# Nanobody design against a DUF1508 domain-containing protein

The nanobody covered a β-strand near the target's N-terminus, one face of its C-terminal helix, and the loops adjoining both. The target was a DUF1508 domain-containing protein from unclassified Candidatus Rokubacteria. Nothing was measured at the bench: all structures and effects on binding were computed.

Target sequence: MGVGSGKPGGTEASMTLHIVEIRGRAMWWTWMIRDSAGVLLEESRTQFRSAEAAELQGRTRIAELKIPG

Starting nanobody: QVQLQESGGGLVQPGGSLRLSCAASGFTFSNEWMYWVRQAPEKGLEWVSTITAGEGTTYYKDSVKGRFTVSRDNAKNTLYLQMNSLKPEDAAQYYCAALIDRGGILFQYRGQGTQVTVSS

Numbering is sequential along each chain and follows no antibody scheme. In the starting model, the binder's CDR3 loop paired with the strand, its Leu106 and Gln108 making backbone hydrogen bonds to target Met15 and Ala13. Binder Trp33, Tyr35, Tyr59 and Leu99 lay against the helix, along with framework residues Val37, Leu45 and Trp47. Each round mutated the running best, initially the starting nanobody.

## Round 1: Leu106Ile and Tyr109Trp

Leu106Ile with Tyr109Trp, both in CDR3, reduced predicted binding, and neither was kept. Binder Leu106 had rested against target Arg59, and Tyr109 against target Gly10 and Glu12. The variant could not be placed reliably. A bulkier ring may have fitted poorly where the target's loop enters the strand, but neither mutation was tested alone.

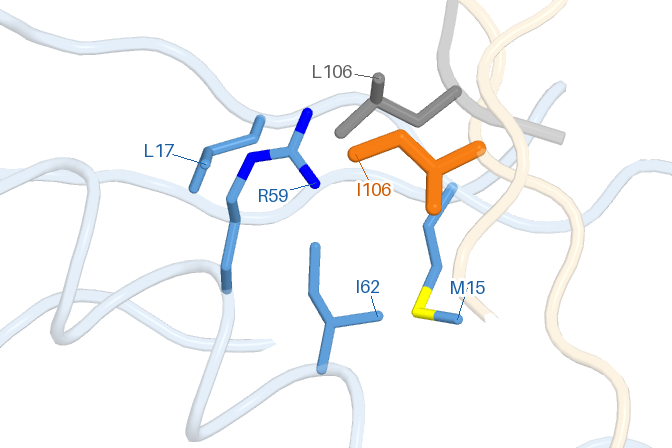
Leu106Ile, with the old side chain in gray, the new one in orange, and target Met15, Leu17, Arg59 and Ile62 in blue. Each close-up shows one of several predicted models, with close polar atoms joined by dashes; the text counts only contacts that most of the models share.

## Round 2: Leu106Ile and Phe107Tyr

Leu106Ile with Phe107Tyr improved predicted binding, and the pair entered the running best. Binder Ile106 kept the backbone bond to target Met15, while its side chain left Arg59 for target Leu17 and Ile62. Binder Tyr107 lay on target Ser14, as phenylalanine had. Binder Leu99 gained a backbone hydrogen bond to target Arg59 and contact with Ala63. Isoleucine plausibly suited the hydrophobic seam between strand and helix, although the gain belonged to the pair.

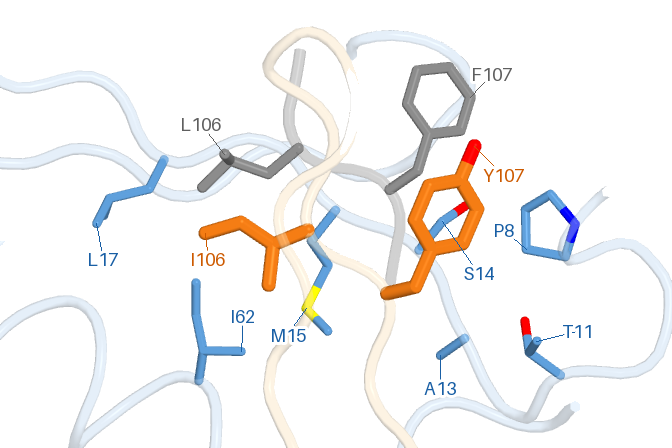
Leu106Ile and Phe107Tyr beside target Ser14, Met15, Leu17 and Ile62.

## Round 3: Tyr59Asn and Gly104Asp

Tyr59Asn in CDR2 and Gly104Asp in CDR3 were strongly disfavored by the calculation and discarded. Binder Tyr59 had covered target Leu56, while Gly104 only grazed target Met15 and Thr16. No dependable complex emerged. Asparagine may have been a poor cover for the leucine, or the loop may have needed glycine's flexibility.

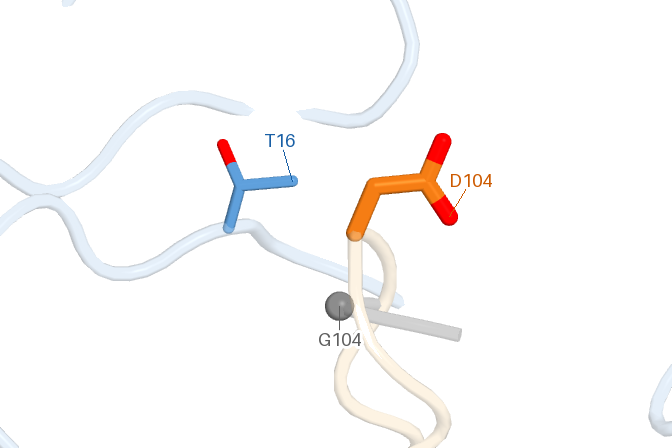
Gly104Asp, overlaid on the earlier pose, near target Thr16.

## Round 4: Tyr35Thr and Ile106Trp

With Tyr35Thr in CDR1 and Ile106Trp in CDR3, predicted binding was reduced, so the running best stood. Binder Tyr35 had contacted target Arg59 and Ala63, whereas threonine scarcely reached Ala63. The binder shifted: its Trp106 made a backbone bond to target Leu17 instead of Met15 and leaned on Leu17, Glu55 and Arg59. Binder Trp33 gained helix contacts, but Gln39 and Leu99 lost their hydrogen bonds to the target. The large indole may have pushed the strand pairing out of register.

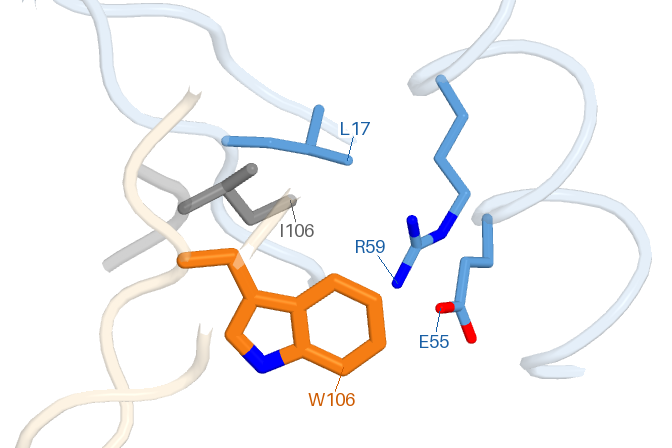
Ile106Trp with target Leu17, Glu55 and Arg59, the old binder overlaid on the new pose.

## Round 5: Thr50Ser and Leu99Phe

Thr50Ser in CDR2 and Leu99Phe in CDR3 reduced predicted binding and were dropped. Serine lost the threonine's faint contact with target Thr60. Binder Leu99 had nestled among target Arg59, Ile62 and Ala63, but the variant bound in a different orientation, with phenylalanine on target Val3 and Lys7. The original site may have been too tight for a ring.

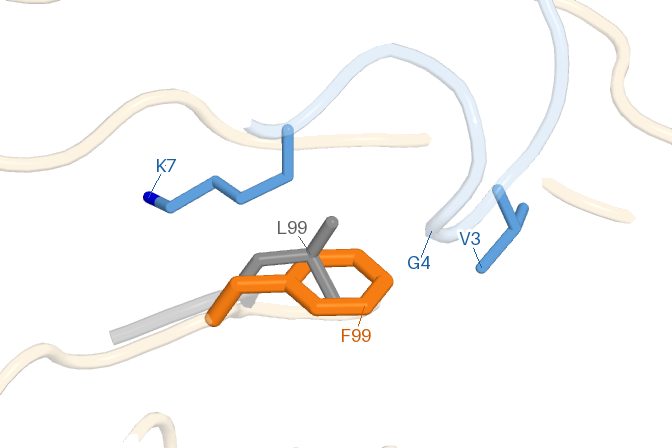
Leu99Phe with target Val3, Gly4 and Lys7, the old binder overlaid on the new pose.

## Round 6: Ile106Tyr and Tyr107Glu

The pair Ile106Tyr and Tyr107Glu was disfavored by the calculation and set aside. Binder Tyr106 retained isoleucine's contacts and added packing and a hydrogen bond with target Arg59, while binder Leu99 lost its own bond to that arginine. Binder Glu107 merely brushed target Ala13 and Ser14. Losing the aromatic cover over Ser14 may have outweighed the added contacts.

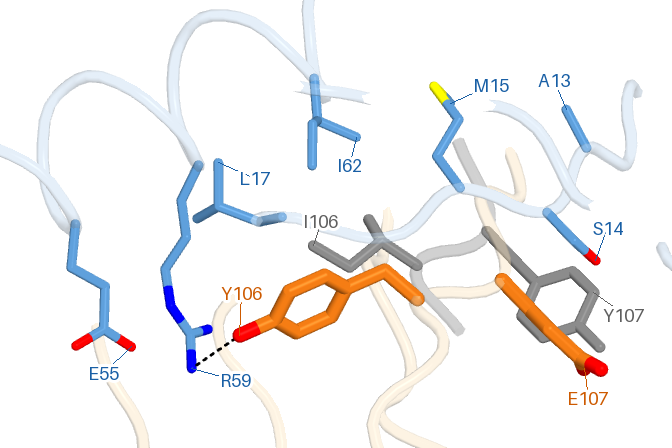
Ile106Tyr and Tyr107Glu among target Ser14, Met15, Leu17, Arg59 and Ile62.

## Round 7: Ile105Leu and Ile106Gln

After Ile105Leu and Ile106Gln, predicted binding was sharply reduced, and neither went forward. In CDR3, Ile105 had only skimmed target Ser14 through Thr16, whereas Ile106 had bridged target Leu17 and Ile62. The new contacts could not be determined, but a polar amide would be expected to suit that hydrophobic patch poorly.

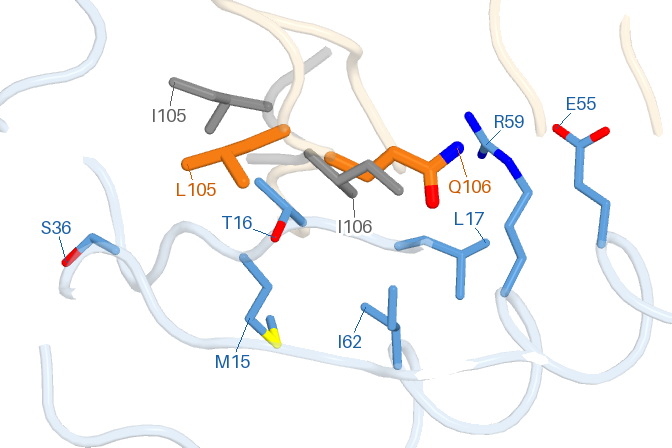
Ile105Leu and Ile106Gln, overlaid on the earlier pose, near target Met15, Thr16, Leu17 and Ile62.

## Round 8: Tyr35Asn and Tyr107Lys

Combining Tyr35Asn and Tyr107Lys reduced predicted binding, leaving the running best as it was. Binder Asn35 still reached target Ala63 but no longer Arg59. Binder Lys107 traded packing against target Ser14 for a salt bridge to Glu12, and binder Asp101 formed another with target Arg59. Binder Gln39 and Leu45 let go of target Lys66. The charge pairs apparently did not repay the lost contacts.

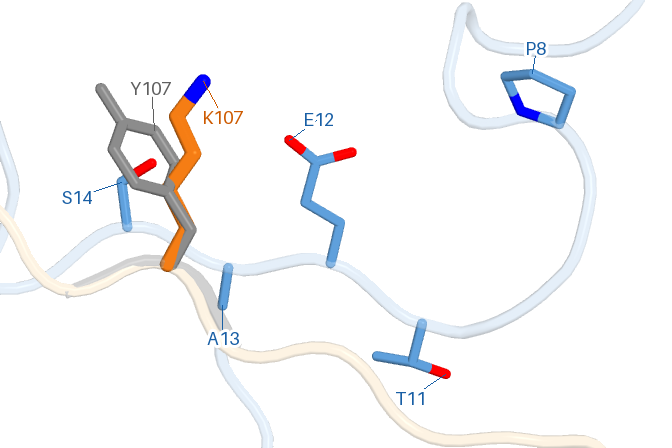
Tyr107Lys beside target Glu12, Ala13 and Ser14.

## Round 9: Trp33Tyr and Tyr59Val

Trp33Tyr in CDR1 and Tyr59Val in CDR2 were heavily disfavored by the calculation and not retained. Both original rings had lain against target Leu56, with the tryptophan also reaching target Arg59. The model settled on no trustworthy arrangement. Shrinking both side chains may have uncovered this part of the helix.

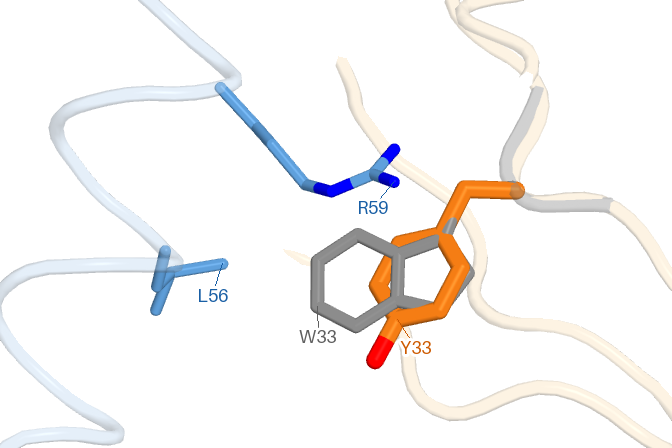
Trp33Tyr, overlaid on the earlier pose, with target Leu56 and Arg59.

## Round 10: Gly104Met and Gln108Asn

Gly104Met and Gln108Asn, both in CDR3, reduced predicted binding and were left behind. Methionine, like glycine, hardly met target Met15 and Thr16. Binder Gln108 had rested on target Met15 and hydrogen-bonded to the backbone of Ile62 and Leu65. Asparagine kept the bonds to target Ala13 and Ile62 but missed Met15 and Leu65, probably because it is shorter. Binder Gln39 and Leu45 also lost target Lys66, though binder Asp101 gained a salt bridge to target Arg59.

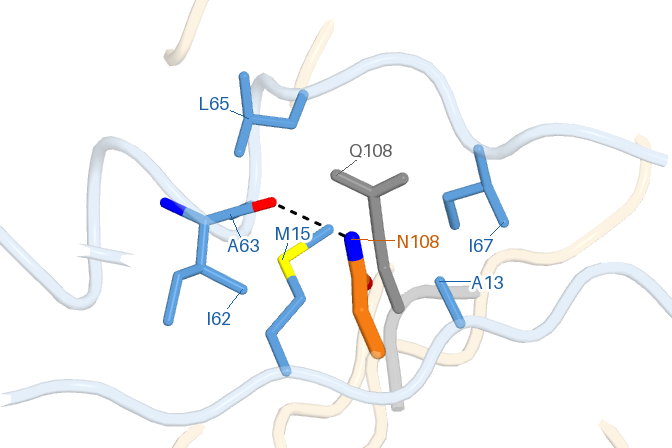
Gln108Asn with target Ala13, Met15, Ile62 and Leu65.

## Round 11: Tyr59Arg and Ile105Val

With Tyr59Arg and Ile105Val, predicted binding was reduced and the running best held. The new arginine still lay on target Leu56, and valine settled against target Ser14. Binder Tyr107 and Gln108 picked up target Glu12 and Ile67, respectively, but binder Ile106 lost target Leu17. That loss may have mattered, although the contacts gave no clear explanation.

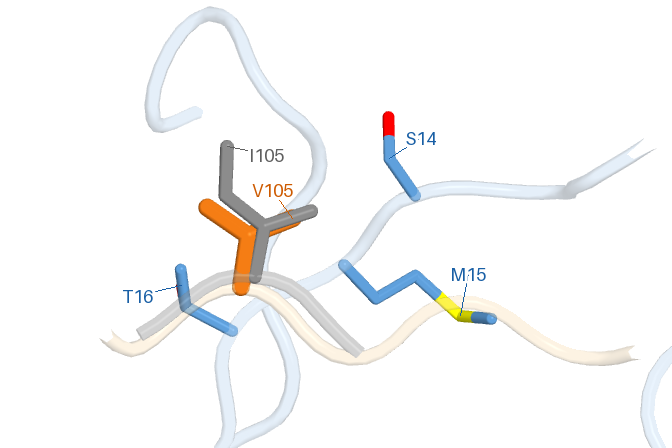
Ile105Val with target Ser14, Met15 and Thr16, the old binder overlaid on the new pose.

## Round 12: Tyr107Phe and Gln108Lys

Tyr107Phe and Gln108Lys left predicted binding essentially unchanged and were not adopted. Phenylalanine covered target Ser14 as tyrosine had. Lysine preserved glutamine's contacts, adding packing against target Ile62 and Ala63 and a hydrogen bond to the Ala63 backbone. Meanwhile, binder Gln39 lost target Lys66 and binder Leu99 lost target Ala63, so gains and losses may have cancelled.

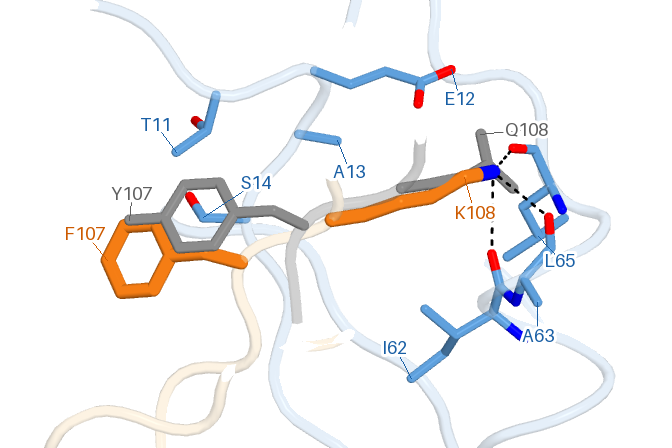
Tyr107Phe and Gln108Lys near target Ser14, Ile62, Ala63 and Leu65.

## Round 13: Tyr59Arg and Tyr107Met

Tyr59Arg alongside Tyr107Met was disfavored by the calculation, and both tyrosines stayed. They had covered target Leu56 and Ser14, respectively. The variant docked differently, with its arginine making no consistent contact and its methionine against target Ile19. Removing rings from both the helix and the strand contacts may have loosened the original orientation.

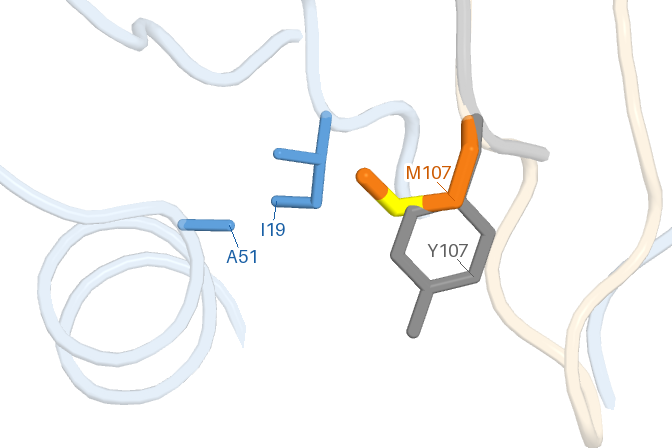
Tyr107Met with target Ile19 and Ala51, the old binder overlaid on the new pose.

## Round 14: Gly104Leu and Gln108Met

Gly104Leu plus Gln108Met greatly reduced predicted binding, and both were discarded. No reliable placement was found. Methionine cannot donate the hydrogen bonds that glutamine made to the backbone of target Ile62 and Leu65, a plausible cause. Leucine may also have strained the binder's loop beside target Met15 and Thr16.

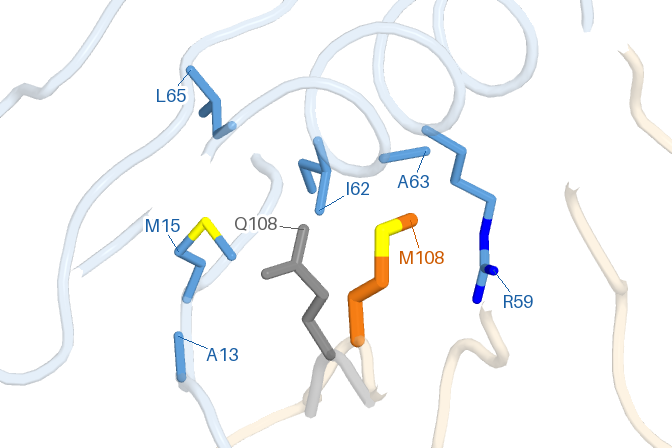
Gln108Met, overlaid on the earlier pose, with target Ala13, Met15, Ile62 and Leu65.

## Round 15: Ile106Leu and Tyr107Lys

For Ile106Leu with Tyr107Lys, predicted binding was reduced, and the running best remained. Leucine held the backbone bond to target Met15 but lost Leu17 and Ile62, while lysine only glanced off target Ser14. Binder Leu99 gave up its bond to target Arg59 and its contact with Ala63. This largely reversed the gains of round 2, suggesting that shape mattered at binder position 106 as well as hydrophobicity.

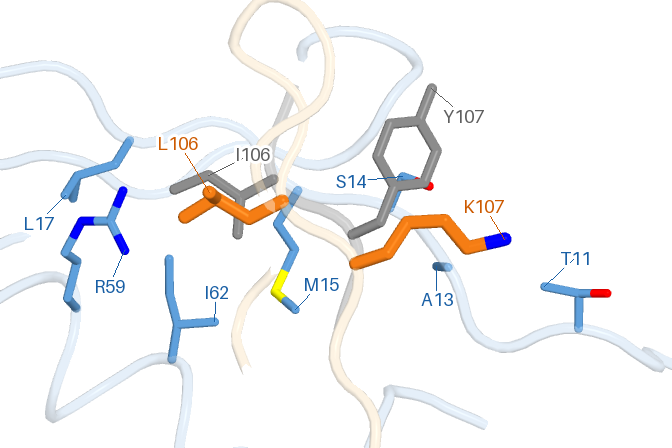
Ile106Leu and Tyr107Lys beside target Ser14, Met15, Leu17 and Ile62.

## Round 16: Tyr59Gln and Ile105Leu

Tyr59Gln and Ile105Leu were strongly disfavored by the calculation and went no further. Binder Tyr59 had shielded target Leu56, and Ile105 had lightly met the target strand. The variant's position was too uncertain to interpret. Loss of the ring may have hurt, but Ile105Leu also featured in the steep drop of round 7, so either could have been responsible.

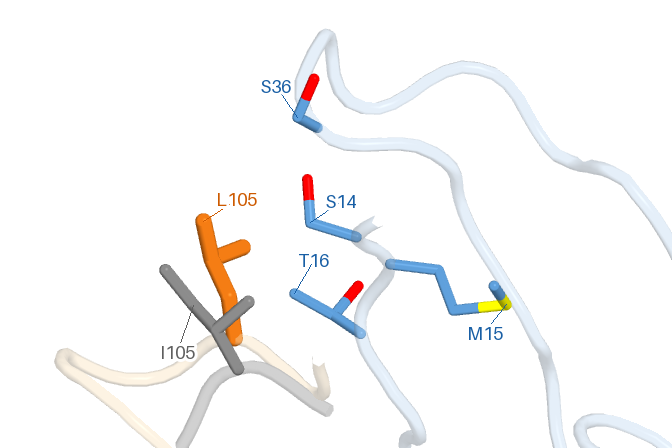
Ile105Leu near target Ser14, Met15, Thr16 and Ser36.

## Round 17: Gln108Ser and Tyr109Asp

With Gln108Ser and Tyr109Asp, predicted binding was severely reduced, and neither was kept. The model offered no credible complex. Serine was probably too short to reach the backbone of target Ile62 and Leu65. Aspartate removed a ring that had rested on target Thr11 and may have been repelled by the neighboring Glu12.

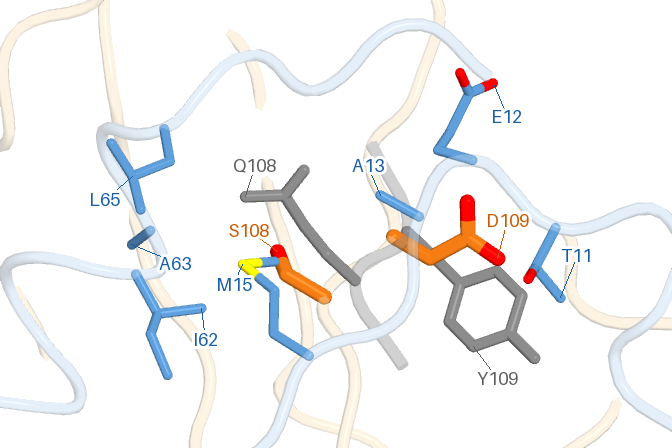
Gln108Ser and Tyr109Asp, overlaid on the earlier pose, with target Thr11, Glu12, Ile62 and Leu65.

## Round 18: Thr50His and Gly104Gln

Thr50His and Gly104Gln reduced predicted binding by a wide margin and were dropped. The threonine had made only marginal contact with target Thr60, as had the glycine with target Met15 and Thr16. The variant's geometry was unresolved, so contacts did not explain the result. Either site may have lacked room for a larger residue.

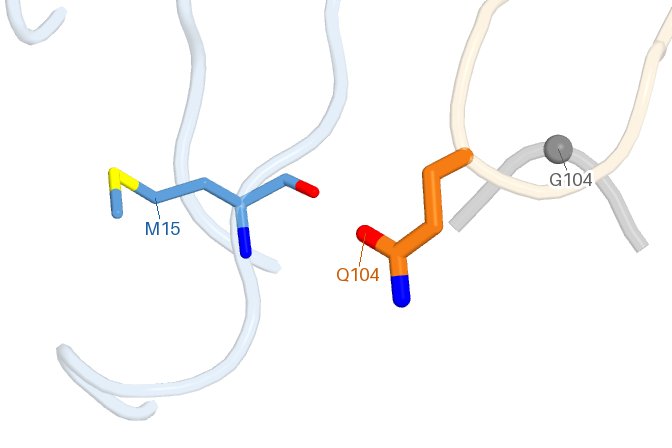
Gly104Gln beside target Met15.

## Round 19: Phe29Ile and Gln108Arg

Phe29Ile in CDR1 and Gln108Arg in CDR3 improved predicted binding and joined the running best. Binder position 29 made no lasting target contact before or after. Arginine preserved the hydrogen bonds to target Ala13, Ile62 and Leu65 and the packing against Met15. It also reached target Ala63, which binder Leu99 relinquished. A long, positive donor plausibly suited the exposed carbonyls at the helix's C-terminal end, though an indirect contribution from Phe29Ile could not be excluded.

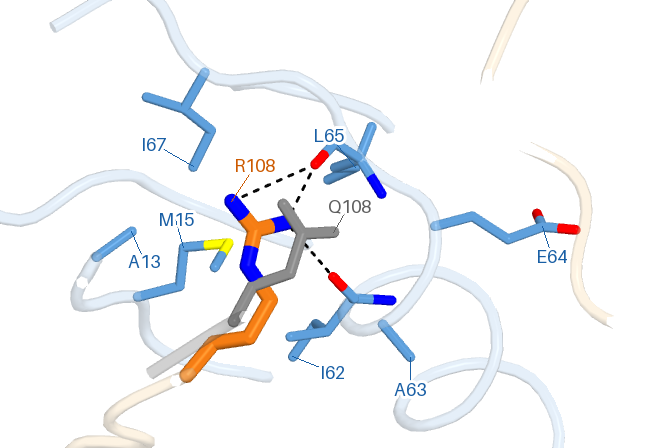
Gln108Arg with target Ala13, Met15, Ile62, Ala63 and Leu65.

## The final design

The overall best carried Phe29Ile, Leu106Ile, Phe107Tyr and Gln108Arg. Its predicted binding was greatly improved over the start, and its interface was modelled with moderate confidence.

Final sequence: QVQLQESGGGLVQPGGSLRLSCAASGFTISNEWMYWVRQAPEKGLEWVSTITAGEGTTYYKDSVKGRFTVSRDNAKNTLYLQMNSLKPEDAAQYYCAALIDRGGIIYRYRGQGTQVTVSS

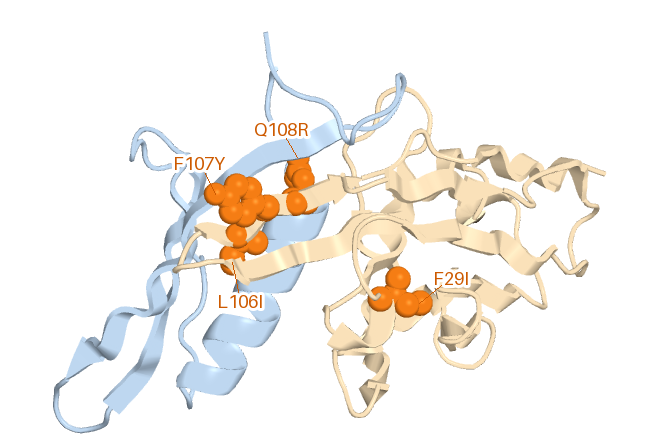
The whole final complex, with the target in pale blue, the binder in pale orange, and side chains that differ from the start as orange spheres.

## What this target wants from a binder

The predictions favored a CDR3 that paired with the target strand at Ala13 and Met15 while reaching across to the helix. At binder position 106 they favored isoleucine, against target Leu17 and Ile62. At binder position 108 they favored a long hydrogen-bond donor for the end of the helix: arginine was in the best design, and glutamine and lysine made similar bonds. Phenylalanine or tyrosine at binder position 107 covered target Ser14, with binder Tyr109 near the start of the strand.

Along the helix, the favored designs kept binder Trp33, Tyr35 and Tyr59 as aromatic cover for target Leu56, Arg59 and Ala63, with binder Leu99 alongside. Framework Val37, Leu45, Trp47 and Arg110 held the helix's far end and the loop after it.

Because mutations came in pairs, the preferences at single positions remain inferences. The calculation disfavored variants that removed the rings at binder positions 35, 59 or 107, enlarged Leu99, replaced Gly104 or Ile105, put an aromatic or polar residue at 106, or left 108 too short or unable to donate hydrogen bonds. It favored preserving close packing across strand and helix over trading it for salt bridges.